The starting design was an antibody Fv modelled against the bacterial ribosomal silencing factor RsfS, lying across two helices and a loop near the target's C-terminus. All structures and binding effects described here were predicted by computation, and none was measured.

Target: MSKTVLKNLDLIAQTIYDKKGFNILALDVRDFSTMTDFYVIAEGNIDRHVKSIAKTIEEVMTLGGDELLHIEGIKAPDWLVMDYGEIIIHLFIPELRERYALEQLWQQAKIVDLHINVKEN

Starting design: VH: QVQLVQSGAEVKKPGASVKVSCKASGYNGNSPDINWMRQAPGQGLEWMGWINLNSGETTYADKFQGRVTFTLDTSISTAYMELSRLRSDDTAVYYCARETKLLHFSAFAKWGQGTLVTVSS VL: DVVMTQSPLSLPVTLGQPASISCRSSQSLRITEYFNALHWYLQKPGQSPQLLIYLADLRANGVPDRFSGSGSGTDFTLKISRVEAEDVGVYYCMQSLQEPFTFGQGTKLEIK

A model of the two together, with the target as the first chain:
């Protein structure tokens, strides 16, 4: 596994945290999925917050030249999906995170140890 | 694409003030911080502070506190840097730059073309 | 303030040969296990600085892969695997861990 992918997971997670997103989970699904290598799952408070988080992720990834291959849910961002190939990001409002519970589909998947700088203020 | 276009070169006498403009065009999305740097002839770069284009919030490096003022005109997306009580060692090229606020790590991906300010008697 | 010290300050290089620039900070720039608040810029003659490397080892979009960054904590290195004529200019490291943000003195790369 490339160090670049692990660094991108931490970048994505740090971005979500800095934008006040929460319940951030990364799953290693390489043994269980043909669609991607990793899922990142997180929440924003409301649809506008989810959209803001997604826009910020896109700007951060673009700085490093990582191309967004596909995005779903931009017009109705209570559930928004960003496809970077090796990483697929799911952003939910809390109601939909609970309803769909995507992490239950991958209960055997290893949780990735994310390294986020948490500032006290 | 975000572009930063600065005002033209200025020649000033000691004791005067100078006001440099930085117009941010093509911006769409998150609130930008515009950072200001300067570079004396043949010297390195020096950070002066930043202003947020939406809120007008400012931070000044201690060295310039009391002599520099950042302002903005939101109607034309333009930030201004005013440096007062000029002295000959203020001769420099002044740059504005957009930080990547997305991770709160302040890498400067976009720079204005620079404004030469010459202070001579 | 965090003091950033670059070496060498002048770097004459033969075309096609590698180049290496060192940057040392007076205190650790570590943000996380993988990230350090250290960035590299190139200022080509007559131009504004341009971002090359951010967070110590991530290459900015459009920067050729002959540029690479490494290091952590207080010691960082920028490498160019094979210098081209367009690489001429002054290279700066910058820390953004704490304000005031501070730059190294610059390393002038020239073709000999």
């Amino acid at each position: 596994m490339s160090k670049t992918v692990l660094k991108n997971l931490d970048l994505i997670a740090q971005t979500i945290y800095d934008k006040k997103g929460f319940n951030i989970l990364a799953l290693d699904v390489r043994d269980f999925s043909t669609m991607t290598d990793f899922y990142v799952i997180a929440e924003g408070n409301i649809d506008r917050h989810v959209k803001s988080i997604a826009k910020t992720i896109e700007e951060v990834m673009t700085l490093g030249g990582d191309e967004l291959l596909h995005i779903e849910g931009i017009k109705a961002p209570d559930w928004l999906v960003m496809d970077y190939g090796e990483i697929i990001i799911h952003l939910f409002i809390p109601e939909l995170r609970e309803r769909y519970a995507l992490e239950q589909l991958w209960q055997q998947a290893k949780i990735v140890d994310l390294h986020i700088n948490v500032k006290e203020n | 694409q975000v572009q930063l276009v600065q005002s033209g070169a200025e020649v000033k006498k000691p004791g005067a003030s100078v006001k440099v403009s930085c117009k941010a065009s093509g911006y769409n999305g998150n609130s930008p911080d515009i950072n200001w740097m300067r570079q004396a002839p043949g010297q390195g770069l020096e950070w002066m502070g930043w202003i947020n284009l939406n809120s007008g919030e400012t931070t000044y490096a201690d060295k310039f506190q009391g002599r520099v003022t950042f302002t903005l005109d939101t109607s034309i997306s333009t930030a201004y840097m005013e440096l007062s009580r000029l002295r000959s060692d203020d001769t420099a090229v002044y740059y504005c730059a957009r930080e990547t606020k997305l991770l709160h790590f302040s890498a400067f991906a976009k720079w204005g073309q620079g404004t030469l300010v010459t202070v001579s008697s | 303030d965090v003091v950033m010290t670059q070496s060498p300050l002048s770097l004459p290089v033969t075309l096609g040969q590698p180049a290496s620039i060192s940057c040392r900070s007076s205190q650790s720039l570590r943000i996380t296990e993988y990230f350090n608040a250290l960035h590299w810029y190139l200022q080509k003659p007559g131009q504004s600085p341009q971002l090359l490397i951010y967070l110590a080892d991530l290459r900015a979009n459009g920067v050729p892969d002959r540029f690479s960054g490494s290091g952590s904590g207080t010691d960082f290195t920028l490498k160019i695997s094979r210098v081209e004529a367009e690489d001429v200019g002054v290279y700066y490291c910058m820390q953004s861990l704490q304000e005031p943000f501070t730059f190294g003195q610059g390393t002038k790369l020239e073709i000999k």

Binder residues carry H: for the heavy chain or L: for the light, and target residues have no prefix. Numbering is sequential along each chain.

In CDR-H3, H:L102 rested on V60, H:L103 on L11 and Q14, and H:H104 on D18. CDR-L1 set L:Y34 and L:F35 against the helix bearing K7 and D10, while L:I31, L:T32 and L:E33 met the loop around H115 and N117. In CDR-L2, L:D57 formed a salt bridge with K7, and L:N61 joined framework residue L:Y54 at the other helix's end, around L63.

With H:N30T + L:F35L, predicted affinity fell. In the parent, H:N30 of CDR-H1 hydrogen-bonded to T56, and the L:F35 ring lay against K7, D10 and L11. The variant could not be placed reliably, so its contacts were unknown. Leucine may have covered that helix less well than a flat ring, though either mutation could have been responsible.

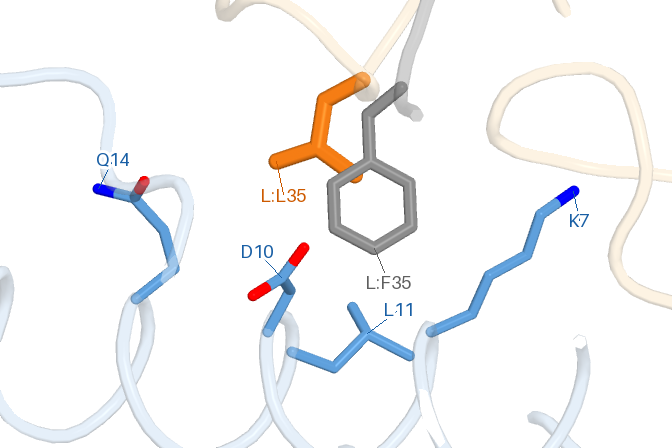
L:F35L laid onto the parent's pose, with the old side chain gray, the new one orange and target residues K7, D10, L11 and Q14 blue. Only one of the repeated predictions is pictured each time, with dashes for its possible hydrogen bonds; the description keeps to bonds found in a majority of the models.

L:E33D + L:F35N weakened the modelled interaction. No dependable pose emerged. The shorter aspartate might not have reached H115, which L:E33 had hydrogen-bonded, and asparagine offered little of the nonpolar surface that L:F35 had presented to L11.

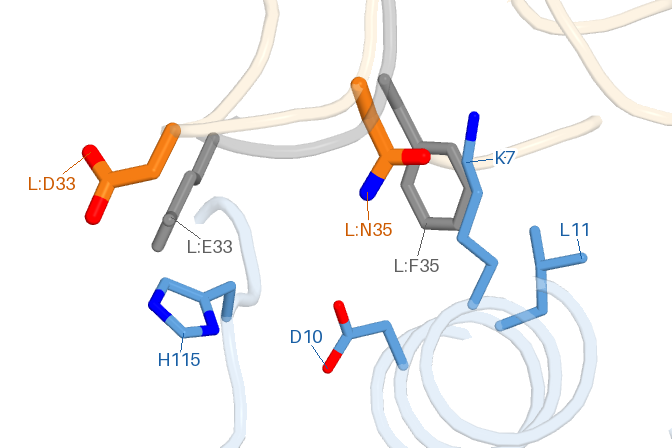
L:E33D + L:F35N beside K7, D10, L11 and H115.

H:T100L raised predicted affinity sharply, and this variant became the parent. Threonine at this CDR-H3 position had only grazed L63, whereas leucine reached E59, V60 and L63. A longer, nonpolar side chain apparently suited this largely hydrophobic stretch of helix. H:H104 also gained a contact with N117.

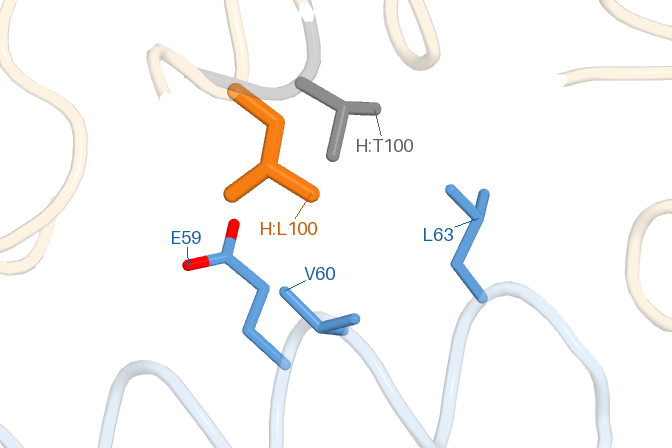
H:T100L with E59, V60 and L63.

The modelled interaction got much weaker with H:R98N + L:F35E. The parent's H:R98, at the base of CDR-H3, formed a salt bridge with E59 that neutral asparagine could not make. Glutamate replaced the L:F35 ring with a negative charge, plausibly unwelcome near D10 and L11. The variant's pose was too uncertain to confirm either explanation.

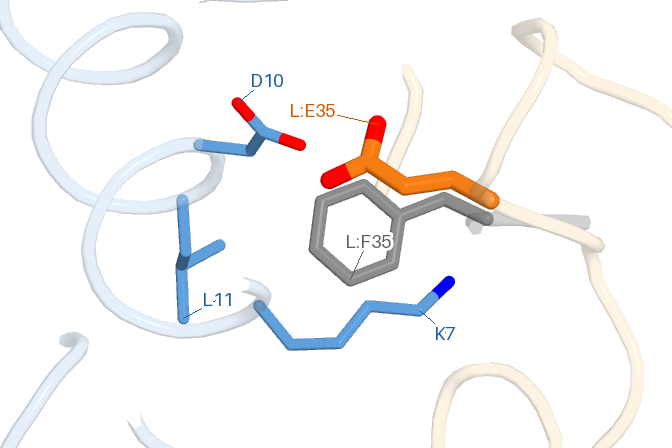
L:F35E near K7, D10 and L11.

For H:L102I + L:T32Y, predicted affinity fell steeply. H:L102 had leaned on V60, and L:T32 had fitted against H115, I116 and N117. Tyrosine may have crowded that loop, or isoleucine's branching may have disturbed CDR-H3, but without a trustworthy pose the cause stayed open.

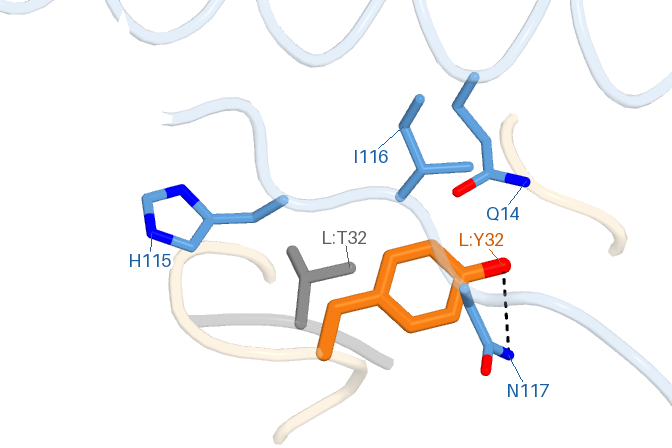
L:T32Y with Q14, H115, I116 and N117.

L:Y34A alone made the modelled interaction weaker. Tyrosine had covered L6, K7 and D10, while alanine made only a backbone hydrogen bond to K7. L:T32 and L:E33 lost, respectively, their packing and hydrogen bond with H115, suggesting that the ring also helped position CDR-L1. Farther away, H:L100 left V60, and a new backbone hydrogen bond from H:N30 to E59 did not compensate.

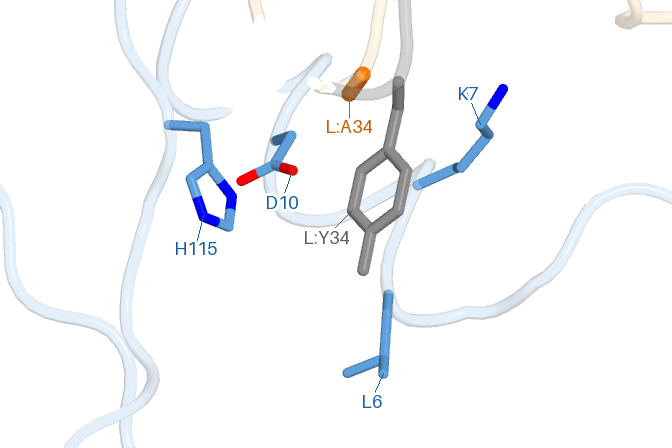
L:Y34A alongside L6, K7, D10 and H115.

H:R98K + H:A109Y produced a large rise in predicted affinity, and both mutations were carried forward. Lysine gave up the arginine's salt bridge to E59 and found no stable target partner. At the other end of CDR-H3, tyrosine packed against L63, which alanine had scarcely reached. The backbones of H:N28 and H:N30 gained hydrogen bonds to K55 and E59, respectively. Better burial of L63 was a plausible cause, although neither mutation was tried alone.

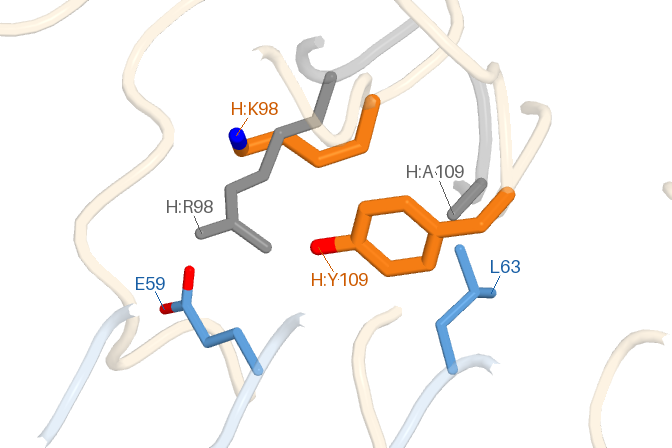
H:R98K + H:A109Y with E59 and L63.

Predicted affinity fell with L:Y34I + L:N61Y. Isoleucine kept K7 and D10 but missed L6. Tyrosine at L:61 reproduced the asparagine's contact with G65 and its main-chain hydrogen bond with L63, a bond that needs no particular side chain. L:L58 picked up K7, while L:I31 lost N117. Reduced packing by CDR-L1 seemed the likelier cost.

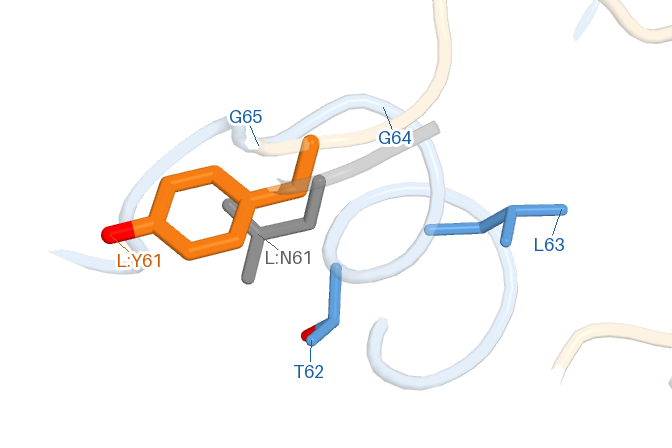
L:N61Y next to T62, L63, G64 and G65.

H:G29S + H:F105W strengthened the modelled interaction and gave the next parent. In CDR-H1, glycine had bonded to E59 through its backbone, and serine now offered that residue a side-chain hydrogen bond. In CDR-H3, phenylalanine had made no consistent target contact, but the larger tryptophan reached L63. H:H104 gained a hydrogen bond to the K119 backbone, and H:L102 moved off V60. Either mutation, or both, could have supplied the gain.

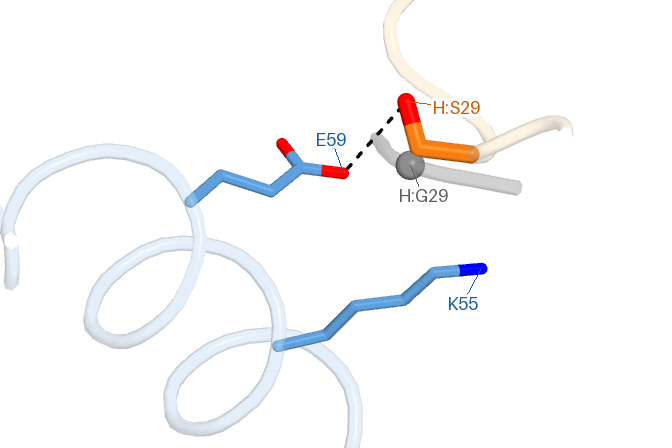
H:G29S with K55 and E59.

With L:T32L + L:Y34M, the modelled interaction became far weaker. Leucine added I116 to the threonine's contact with N117, and methionine exchanged L6 for H115 while keeping K7 and D10. Meanwhile H:L103 lost its backbone hydrogen bond to D18, and H:H104 lost its packing against N117 and its bond to K119. Changes in CDR-L1 thus appeared to unsettle CDR-H3, which shared the same target loop.

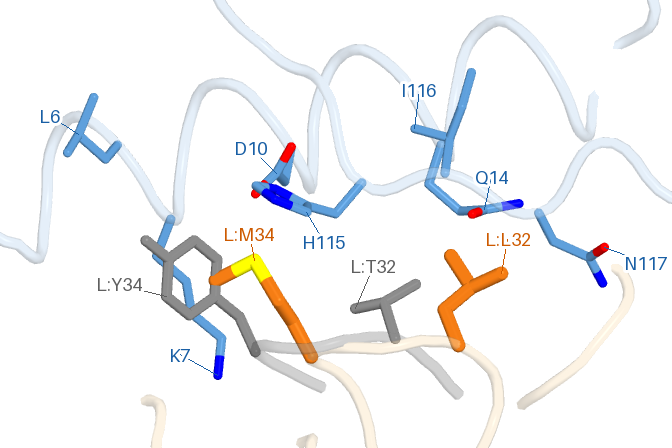
L:T32L + L:Y34M among L6, K7, D10, Q14, H115, I116 and N117.

L:T32K + L:Y34W lowered predicted affinity greatly. Both new side chains touched more of the target: lysine added H115 and I116, and tryptophan added K3 and a hydrogen bond to D10. These local gains did not explain the result. The cost may have lain with their neighbours, since L:I31 lost N117 and H:H104 lost its bond to K119.

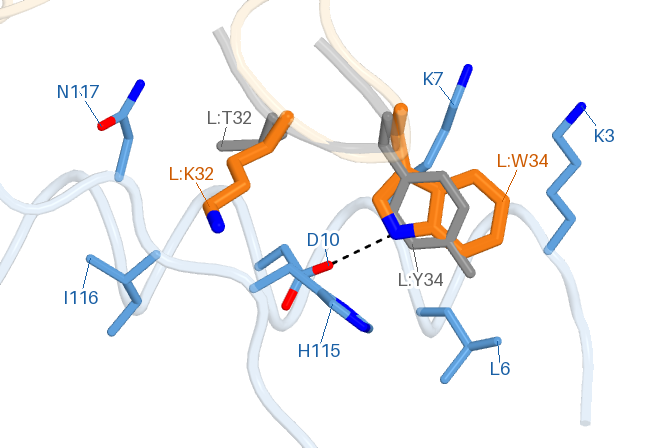
L:T32K + L:Y34W with K3, L6, K7, D10, H115, I116 and N117.

After the single mutation H:L102Y, predicted affinity dropped a long way. In this parent, leucine lay against T15 and D18, whereas tyrosine settled on T56 and V60 of the other helix. H:L100 lost V60, and H:H104 again lost its bond to K119. The bulky ring probably competed with H:L100 for space and shifted CDR-H3.

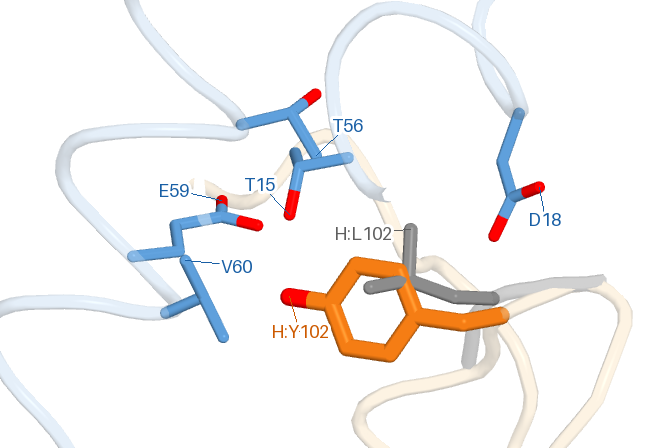
H:L102Y with T15, D18, T56, E59 and V60.

H:L100N + L:F35D left the modelled interaction much weaker. The variant had no reliable placement. Both mutations put small polar groups where hydrophobic side chains had been, presumably sacrificing the packing of H:L100 against E59, V60 and L63 and of L:F35 against K7, D10 and L11. Aspartate may also have repelled D10.

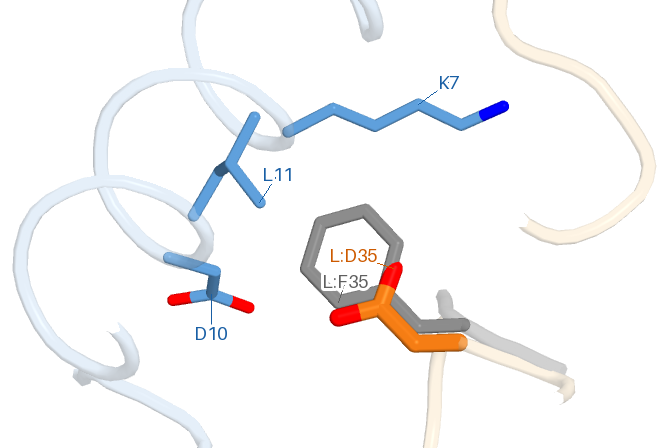
L:F35D laid onto the parent's pose, beside K7, D10 and L11.

A large fall in predicted affinity followed H:L100I + L:L55K. Isoleucine touched the same residues as leucine, but H:S29 lost its bond to E59, H:L103 its packing against D18, and H:H104 its packing against N117. In CDR-L2, lysine pressed against L11, which L:L55 had only brushed. A charge beside this hydrophobic residue, or altered branching in CDR-H3, could have displaced the heavy-chain loops.

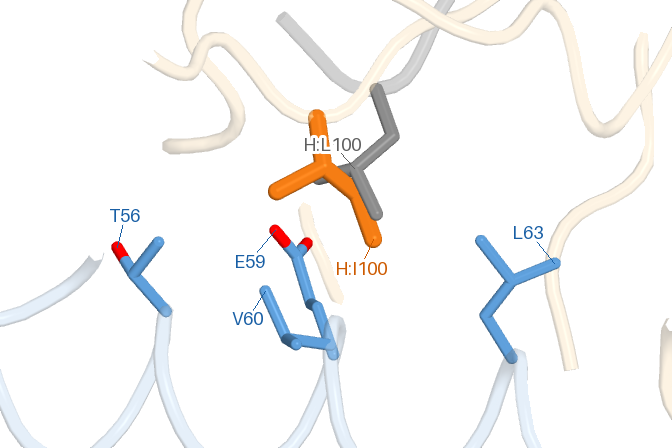
H:L100I with T56, E59, V60 and L63.

The best design carried H:G29S + H:R98K + H:T100L + H:F105W + H:A109Y, with the light chain unchanged. Its predicted affinity was far above that of the start, and its interface was modelled with confidence.

Final design: VH: QVQLVQSGAEVKKPGASVKVSCKASGYNSNSPDINWMRQAPGQGLEWMGWINLNSGETTYADKFQGRVTFTLDTSISTAYMELSRLRSDDTAVYYCAKELKLLHWSAFYKWGQGTLVTVSS VL: DVVMTQSPLSLPVTLGQPASISCRSSQSLRITEYFNALHWYLQKPGQSPQLLIYLADLRANGVPDRFSGSGSGTDFTLKISRVEAEDVGVYYCMQSLQEPFTFGQGTKLEIK

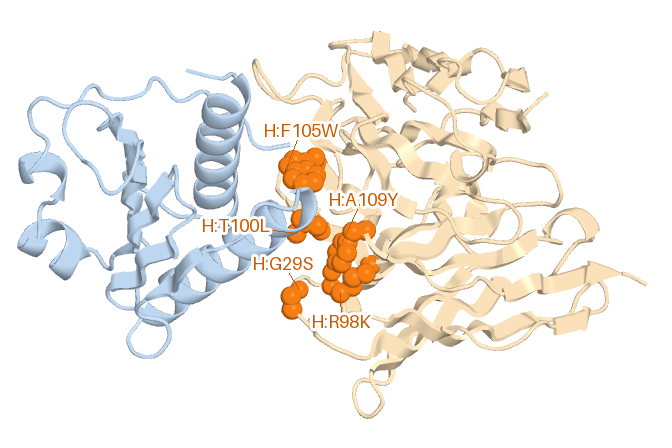
The final complex, with the target pale blue, the binder pale orange and side chains that differ from the start as orange spheres.

The predictions favored generous hydrophobic cover around L63: leucine at H:100, the one gain isolated by a single mutation, together with tryptophan at H:105 and tyrosine at H:109, each of which arrived in a pair. Hydrogen bonds accompanied this patch, from H:S29 to E59, the H:L103 backbone to D18, and H:H104 to the backbone of N117 and K119. The salt bridge from L:D57 to K7 remained, while the one from H:98 to E59 was dispensable alongside H:A109Y.

On the helix running from L6 to D18, the predictions favored tyrosine at L:34, phenylalanine at L:35 and leucine at H:102, and beside N117 they favored a small threonine at L:32. They argued most directly against trimming L:Y34 to alanine or enlarging H:L102 to tyrosine. Paired mutations also counted against replacing the L:F35 ring, enlarging L:T32 or making H:100 polar. Extra contacts in CDR-L1 brought no predicted benefit when they came with a looser hold by CDR-H3 on the target's C-terminal loop.